# Nanobody variants against an Alteromonadaceae antibiotic biosynthesis monooxygenase

The target is an antibiotic biosynthesis monooxygenase from Alteromonadaceae.

Target sequence: MVTEMARLVVSPENKIRFEKAVSLAVEHFKQAEGCHSFALDAVIENEGEYVLLVRWDSVEAHMETFRQSEGFAAWRSLVSEFFIAPPAVVHTRTVIDGF

Starting nanobody (VHH), numbered sequentially along the chain: DVQLVESGGGLVQAGGSLRLSCAASGFTFSDSASYWGRQAPGKGREWVSGITEDGDIEAYASSVKGRFTISRDNAKNTLYLQMNNLKPEDTALYYCARIHITRIGDGGLLSTHWGQGTQVTVSS

Computed backbone of the complex, before any changes:
Amino acid sequence: MVTEMARLVVSPENKIRFEKAVSLAVEHFKQAEGCHSFALDAVIENEGEYVLLVRWDSVEAHMETFRQSEGFAAWRSLVSEFFIAPPAVVHTRTVIDGF
Amino acid sequence: DVQLVESGGGLVQAGGSLRLSCAASGFTFSDSASYWGRQAPGKGREWVSGITEDGDIEAYASSVKGRFTISRDNAKNTLYLQMNNLKPEDTALYYCARIHITRIGDGGLLSTHWGQGTQVTVSS
Repeated sequence: MVTEMARLVVSPENKIRFEKAVSLAVEHFKQAEGCHSFALDAVIENEGEYVLLVRWDSVEAHMETFRQSEGFAAWRSLVSEFFIAPPAVVHTRTVIDGF
Repeated sequence: DVQLVESGGGLVQAGGSLRLSCAASGFTFSDSASYWGRQAPGKGREWVSGITEDGDIEAYASSVKGRFTISRDNAKNTLYLQMNNLKPEDTALYYCARIHITRIGDGGLLSTHWGQGTQVTVSS
């Protein structure tokens, strides 16, 4: 189980439109094989900056299987026009679960 | 009571057209993003096309892009799918769905409501 962590940056005037477009995309992740959760966090310190948090079975479930799926194509068609910088993506795993 | 009622399905020959409608009630339609999905016999649900609450953003599955057009009329609480150049592989039960978020921009919970569907059958 890994977490996709994607930094997404949009123009501040487009925040609500972006969030609504993301809400339309959630079903594609819910139906995606190996996907367990989806959340979009707004970065408090930087208006228009977000962190997308998606839990996957593995990095391969995200970067190979999902990226080749219709769900990914739909995600891009819904949200890519909003990005003012390329998404920055890493994958994490929990090494300390403190409480 | 949230209700979504699809209509406009039927039998059509390949290359033909159909327009599906989804009548919405029991919620503020203009506040919700919506989409069309379909399910062919023996297959899982497939997302077809989605539209934001104000119609500003539309998205399409690659299999229907250029042939299908989603639209909405918020004054009539209705979602539409115009299907052109239909192919036998488009044969499916088509259903509309509404996305509800309890609070936009404040950690809201997302839920989805579906209609019962309308059958589209495309003969070769």

Every structure and every effect on binding described here comes from computation, and none has been measured.

## Trial 1: S34R/I101P

The double mutation S34R/I101P is predicted to weaken binding severely relative to the starting design, our first template. In that template, Ser34 in CDR1 only grazes target Leu24, while Ile101 in CDR3 rests against target Ser23. The variant cannot be placed reliably on the target, so there are no new contacts to inspect. Arginine adds bulk and charge, and proline restricts the loop backbone, but we cannot tell which is responsible. Neither is kept.

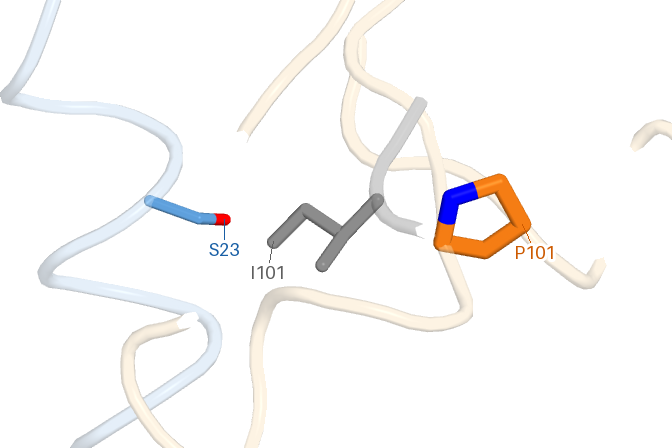
I101P beside target Ser23, with the variant laid onto the template's pose and the old side chain in gray, the new one in orange and the target in blue. Each close-up shows one of several predicted models, with close polar atoms joined by dashes; the discussion ignores those that don't recur across predictions.

## Trial 2: E53M

With E53M, predicted binding is greatly reduced. Glu53 in CDR2 lies against target Lys20 and forms a salt bridge with it, whereas the methionine variant has no well-defined binding mode. Methionine could still lie along the aliphatic part of a lysine, but it cannot pair with the charge. The acid therefore seems to be what matters, and the template retains it.

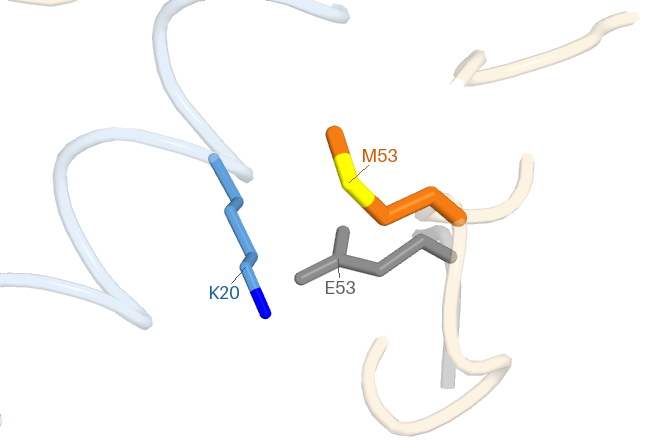
E53M in CDR2, shown with target Lys20.

## Trial 3: A33Y

A33Y is predicted to be highly damaging. Ala33 in CDR1 sets its methyl group against target Leu24, and with tyrosine there the complex is no longer modelled convincingly. Where a side chain as short as alanine already reaches the target, there is probably little room for an aromatic ring. Alanine stays.

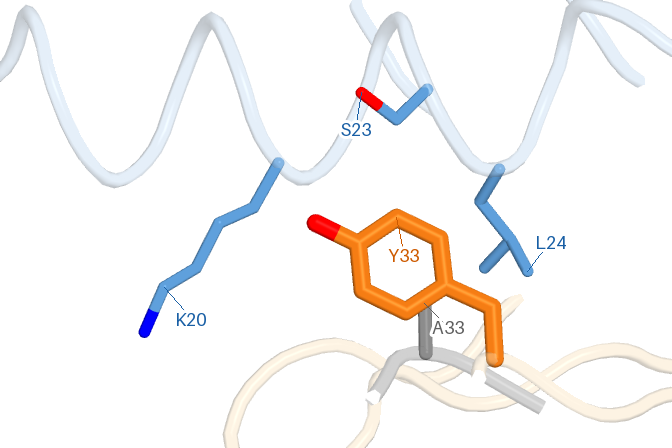
A33Y with target Lys20, Ser23 and Leu24.

## Trial 4: S34P

S34P is predicted to weaken binding sharply and is dropped. The nanobody's Ser34 makes only marginal contact with target Leu24, so losing that contact hardly explains why the variant finds no dependable position. The cause may lie within the nanobody: proline removes a backbone NH and could distort the strand that carries Ala33 and Tyr35, both of which meet the target.

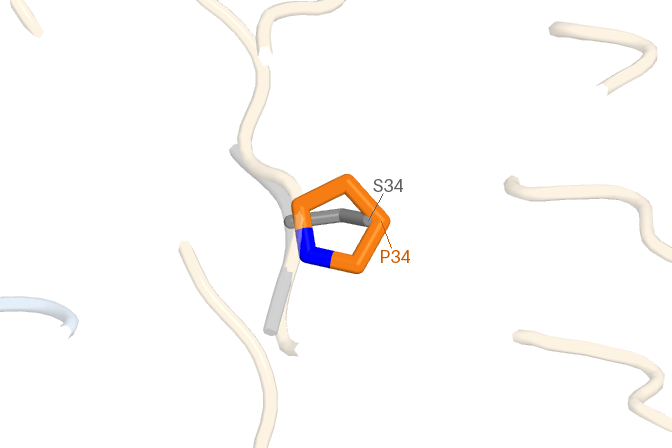
S34P laid onto the template's pose, with no target residue close enough to be drawn.

## Trial 5: I99Y

Predicted binding falls steeply with I99Y. Ile99 in CDR3 sits against Ser23 and Leu24 on a target helix, a sensible setting for a medium-sized aliphatic group. The tyrosine variant has no trustworthy placement, perhaps because its long, rigid side chain cannot fit against that helix. The template is unchanged.

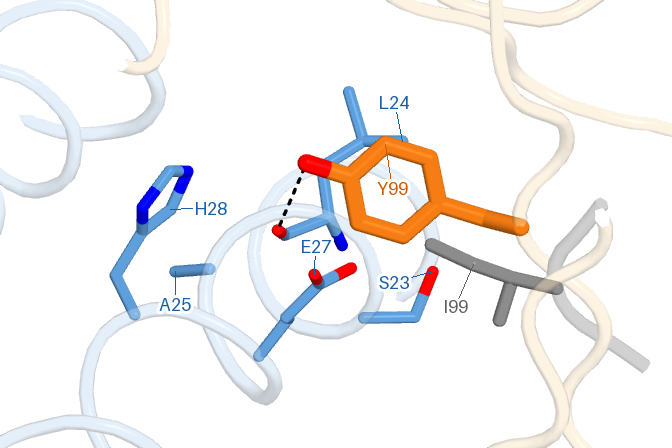
I99Y alongside target Ser23, Leu24, Ala25, Glu27 and His28.

## Trial 6: I99F

I99F is also predicted to be very damaging and is set aside. The fit of the nanobody's Ile99 against target Ser23 and Leu24 again gives way to an uncertain complex. Phenylalanine is tyrosine without the hydroxyl, so the two trials together point to the size or shape of the ring as the likely problem.

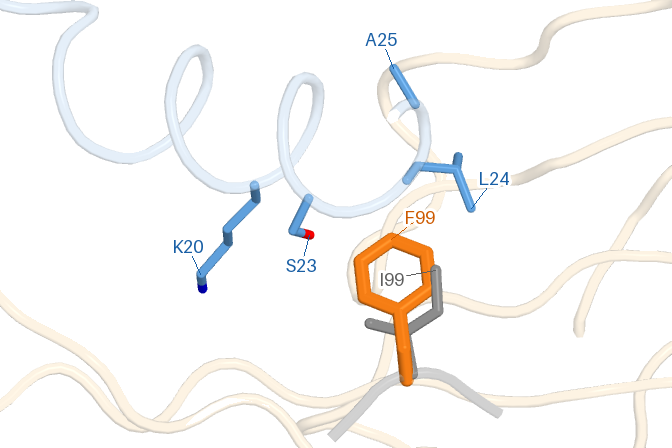
I99F superimposed on the template's pose, with target Lys20, Ser23, Leu24 and Ala25.

## Trial 7: I51T

With I51T, predicted binding is essentially unchanged. Ile51 in CDR2 only brushes target Leu24, and threonine does the same. Both residues branch at the beta carbon, so the local backbone may be preserved, and the added polarity seems to matter little at a position so lightly involved in the interface. With nothing gained, the template keeps isoleucine.

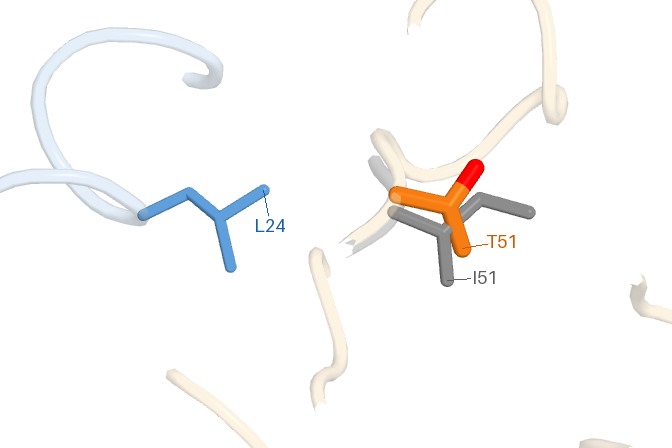
I51T in CDR2, shown with target Leu24.

## Trial 8: I99L

I99L is predicted to be tolerated, leaving the design about level with the template. Leucine maintains the contacts that isoleucine makes with target Ser23 and Leu24, although the nanobody's Ile101 no longer rests on that serine. Set beside the two aromatic variants, this suggests that position 99 accepts different branching as long as the side chain stays aliphatic and similar in volume. The mutation is not carried forward.

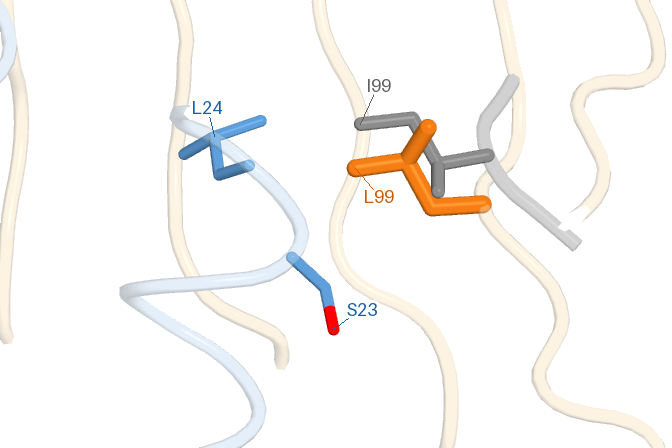
I99L next to target Ser23 and Leu24.

## Trial 9: E53D

E53D is predicted to strengthen binding, and the variant becomes the template. Asp53 keeps both the salt bridge and the close contact with target Lys20, using a side chain one methylene shorter. The nanobody's Thr52 now meets that lysine too, while Tyr35 loses its contact with target Leu24 and Ile57 loses its contact with target Leu78.

The shorter acid may draw CDR2 closer to the lysine, and it has less flexibility to give up on binding. Either reading fits the methionine result, in which the charge is removed altogether.

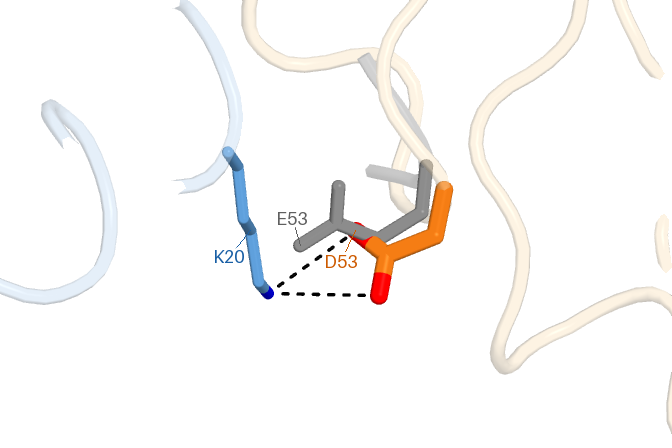
E53D, shown with target Lys20.

## Trial 10: G50T/I101H

The pair G50T/I101H greatly reduces predicted binding and is not kept. In the template, Gly50 in CDR2 lies just within reach of target Leu24, and Ile101 now only skims target Ser23. The variant settles into no reliable orientation, which such slight contacts do not explain. Threonine may need space that glycine leaves free, or histidine may disturb CDR3, but this trial cannot separate the two.

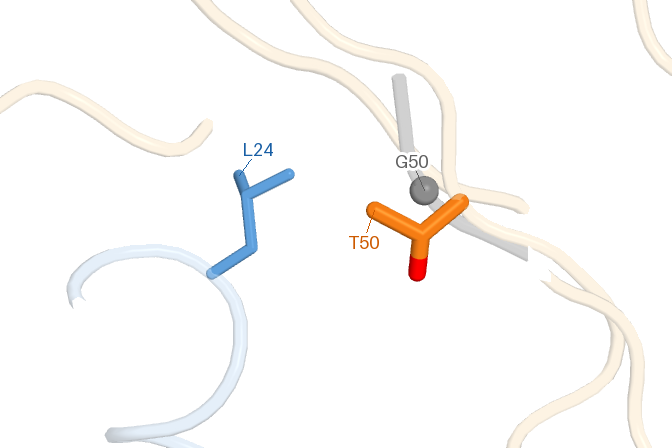
G50T in CDR2, shown with target Leu24.

## Trial 11: G108R

G108R is predicted to be advantageous. Gly108 in CDR3 has no persistent contact with the target, whereas arginine reaches target Glu19 and forms a salt bridge. A long, positively charged side chain suits an exposed acid on a helix, and the added pairing is the likeliest source of the gain. Arg108 joins Asp53 in the template.

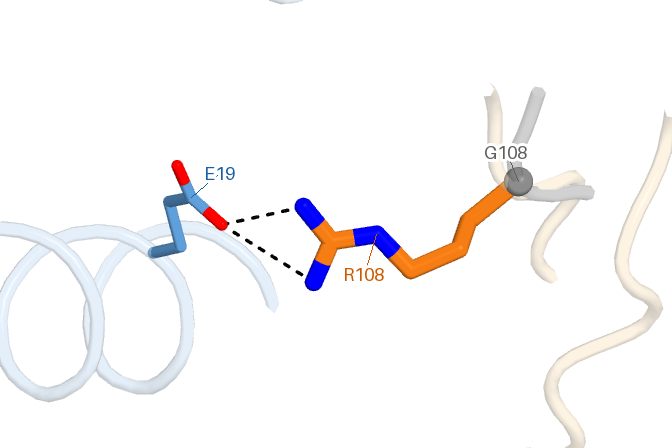
G108R in CDR3, shown with target Glu19.

## Trial 12: D53T/R108K

D53T/R108K is predicted to weaken binding drastically. The template has salt bridges from Asp53 to target Lys20 and from Arg108 to target Glu19, and with both residues replaced no credible complex emerges. Threonine removes the negative charge, while lysine keeps the positive one with less reach and fewer hydrogen-bond donors than arginine. E53M makes the lost acid a reasonable suspect, but R108K is not tested alone and may contribute. Both template residues stay.

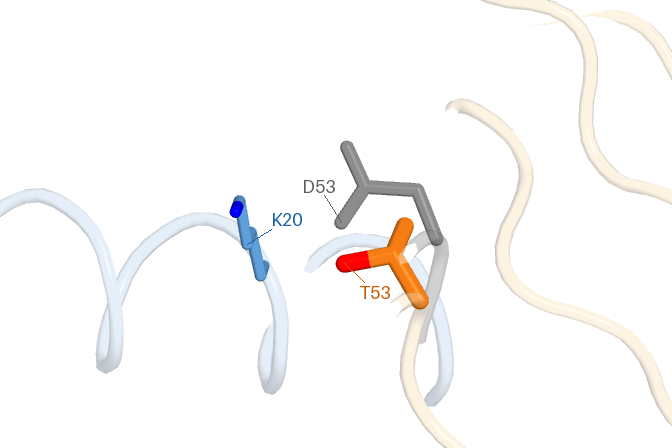
D53T, shown with target Lys20.

## Trial 13: T52F

Predicted binding is much reduced by T52F. Thr52 in CDR2 lies against target Lys20, right beside the salt bridge made by Asp53, and the phenylalanine variant cannot be positioned with any certainty. A large ring here plausibly crowds the target helix and holds the neighbouring acid away from its partner. Threonine is retained.

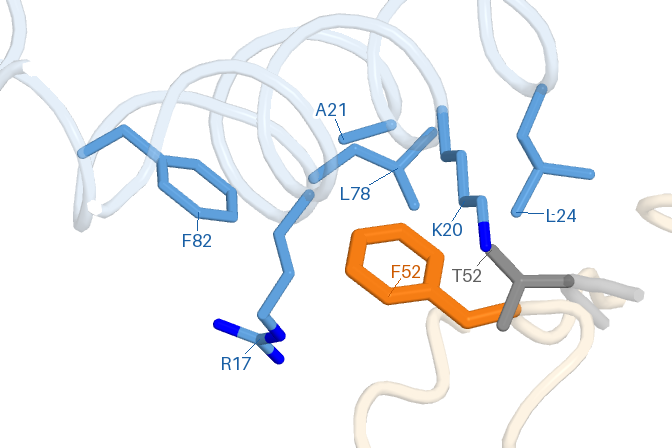
T52F with target Arg17, Lys20, Ala21, Leu24, Leu78 and Phe82.

## Trial 14: S34M/Y35L

Predicted binding is improved by S34M/Y35L, and both CDR1 mutations enter the template. Met34, like the serine before it, has only a glancing contact with target Leu24. Tyr35 both leans on target Glu27 and hydrogen bonds to it, and Leu35 keeps the contact without the hydrogen bond. Elsewhere, Thr112 in CDR3 gains a hydrogen bond to the same glutamate, and the nanobody's Ile57 loses touch with target Phe82.

The smaller leucine may let the glutamate pair with CDR3, or methionine may fill space within the nanobody. Because the mutations arrive together, neither can be given the credit.

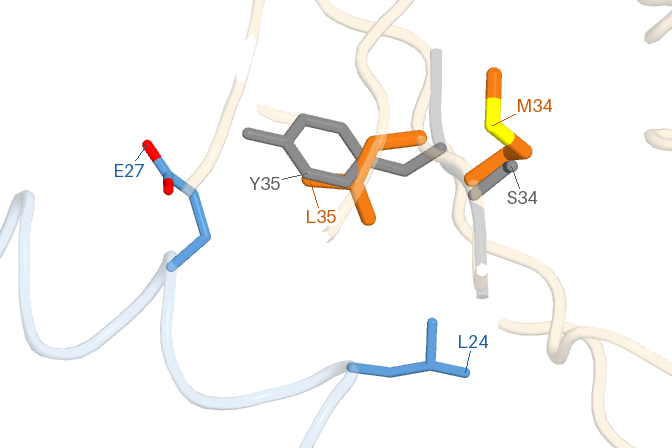
S34M/Y35L with target Leu24 and Glu27.

## Trial 15: I57N

I57N is predicted to be strongly damaging. Ile57 in CDR2 sits against target Ala21, whereas asparagine makes only a faint contact with target Glu81. The changes spread across the interface. The nanobody's Thr52 loses target Lys20 and Leu24, and Trp47 loses target Glu27 while gaining Ala74. Leu35 picks up target Leu24, and Ser62 gains a backbone hydrogen bond to target Glu70.

It looks as though the nanobody shifts once a polar amide replaces this hydrophobic side chain, and the new contacts do not make up for those lost around CDR2. The template keeps Ile57.

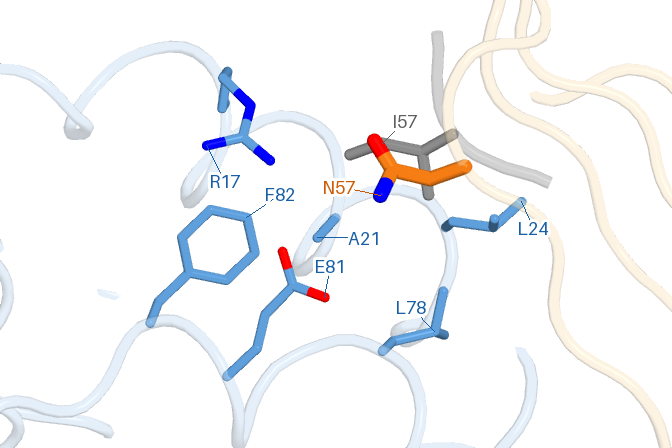
I57N with target Arg17, Ala21, Leu24, Leu78, Glu81 and Phe82.

## Trial 16: G50F/R108T

G50F/R108T is predicted to weaken binding by a wide margin, and neither mutation is kept. In the template, Gly50 scarcely reaches target Leu24 and Arg108 pairs with target Glu19. The variant's placement is unresolved. Threonine cannot form that salt bridge, but earlier templates are modelled in place without it, so crowding by Phe50 may also contribute. That would fit G50T/I101H, although position 50 is never changed alone.

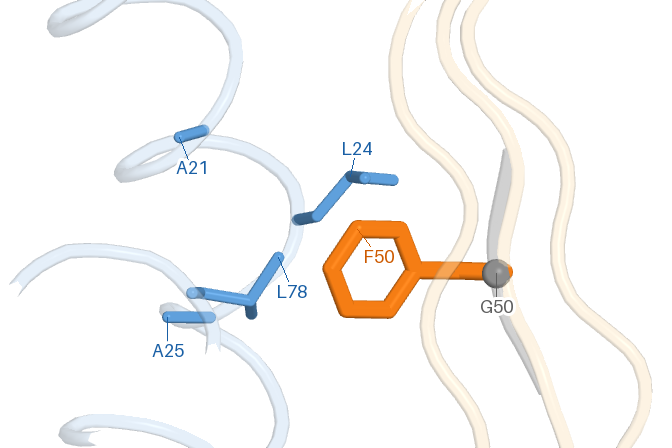
G50F laid onto the template's pose, with target Ala21, Leu24, Ala25 and Leu78.

## The design carrying S34M/Y35L/E53D/G108R

The best design overall is the template from trial 14. Its predicted binding is far better than that of the starting nanobody, and its modelled interface is well defined.

Final sequence: DVQLVESGGGLVQAGGSLRLSCAASGFTFSDSAMLWGRQAPGKGREWVSGITDDGDIEAYASSVKGRFTISRDNAKNTLYLQMNNLKPEDTALYYCARIHITRIGDGRLLSTHWGQGTQVTVSS

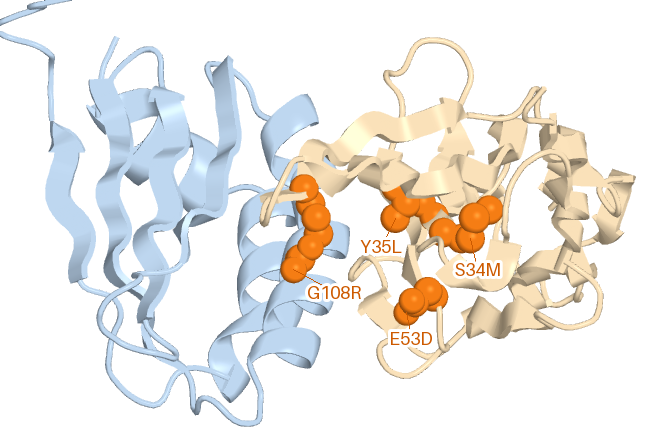
The whole final complex, with the target in pale blue, the nanobody in pale orange and the side chains of S34M/Y35L/E53D/G108R as orange spheres.

## What this target wants from a binder

The predictions favor a binder that matches the charges on this helical surface. In CDR2, Asp53 and Asp54 pair with target Lys20, and Asp56 pairs with target Arg17. Position 53 appears to need an acid, with aspartate preferred to glutamate. In CDR3, arginine is favored at 108, where it reaches target Glu19.

The nonpolar contacts mostly use small or aliphatic side chains. Thr52 and Ile99 meet target Leu24, with leucine an acceptable alternative at 99. Ile57 covers target Ala21, Ala59 meets target Leu78, and Leu110 lies on target Ser23 and Val26.

Target Glu27 is surrounded by the nanobody's Leu35, Trp47 and Trp114 and takes a hydrogen bond from Thr112. From the framework, Trp47 also contacts target His28, and Ser62 hydrogen bonds to target Glu70. Many of these positions are never varied, so their roles rest on the modelled structure alone, and Met34 and Leu35 are supported only as a pair.

The predictions argue against aromatic rings at nanobody positions 33, 52 and 99, proline at 34, a neutral residue at 53 and asparagine at 57. More tentatively, since they change only in double mutants, Gly50 and Ile101 look best left alone.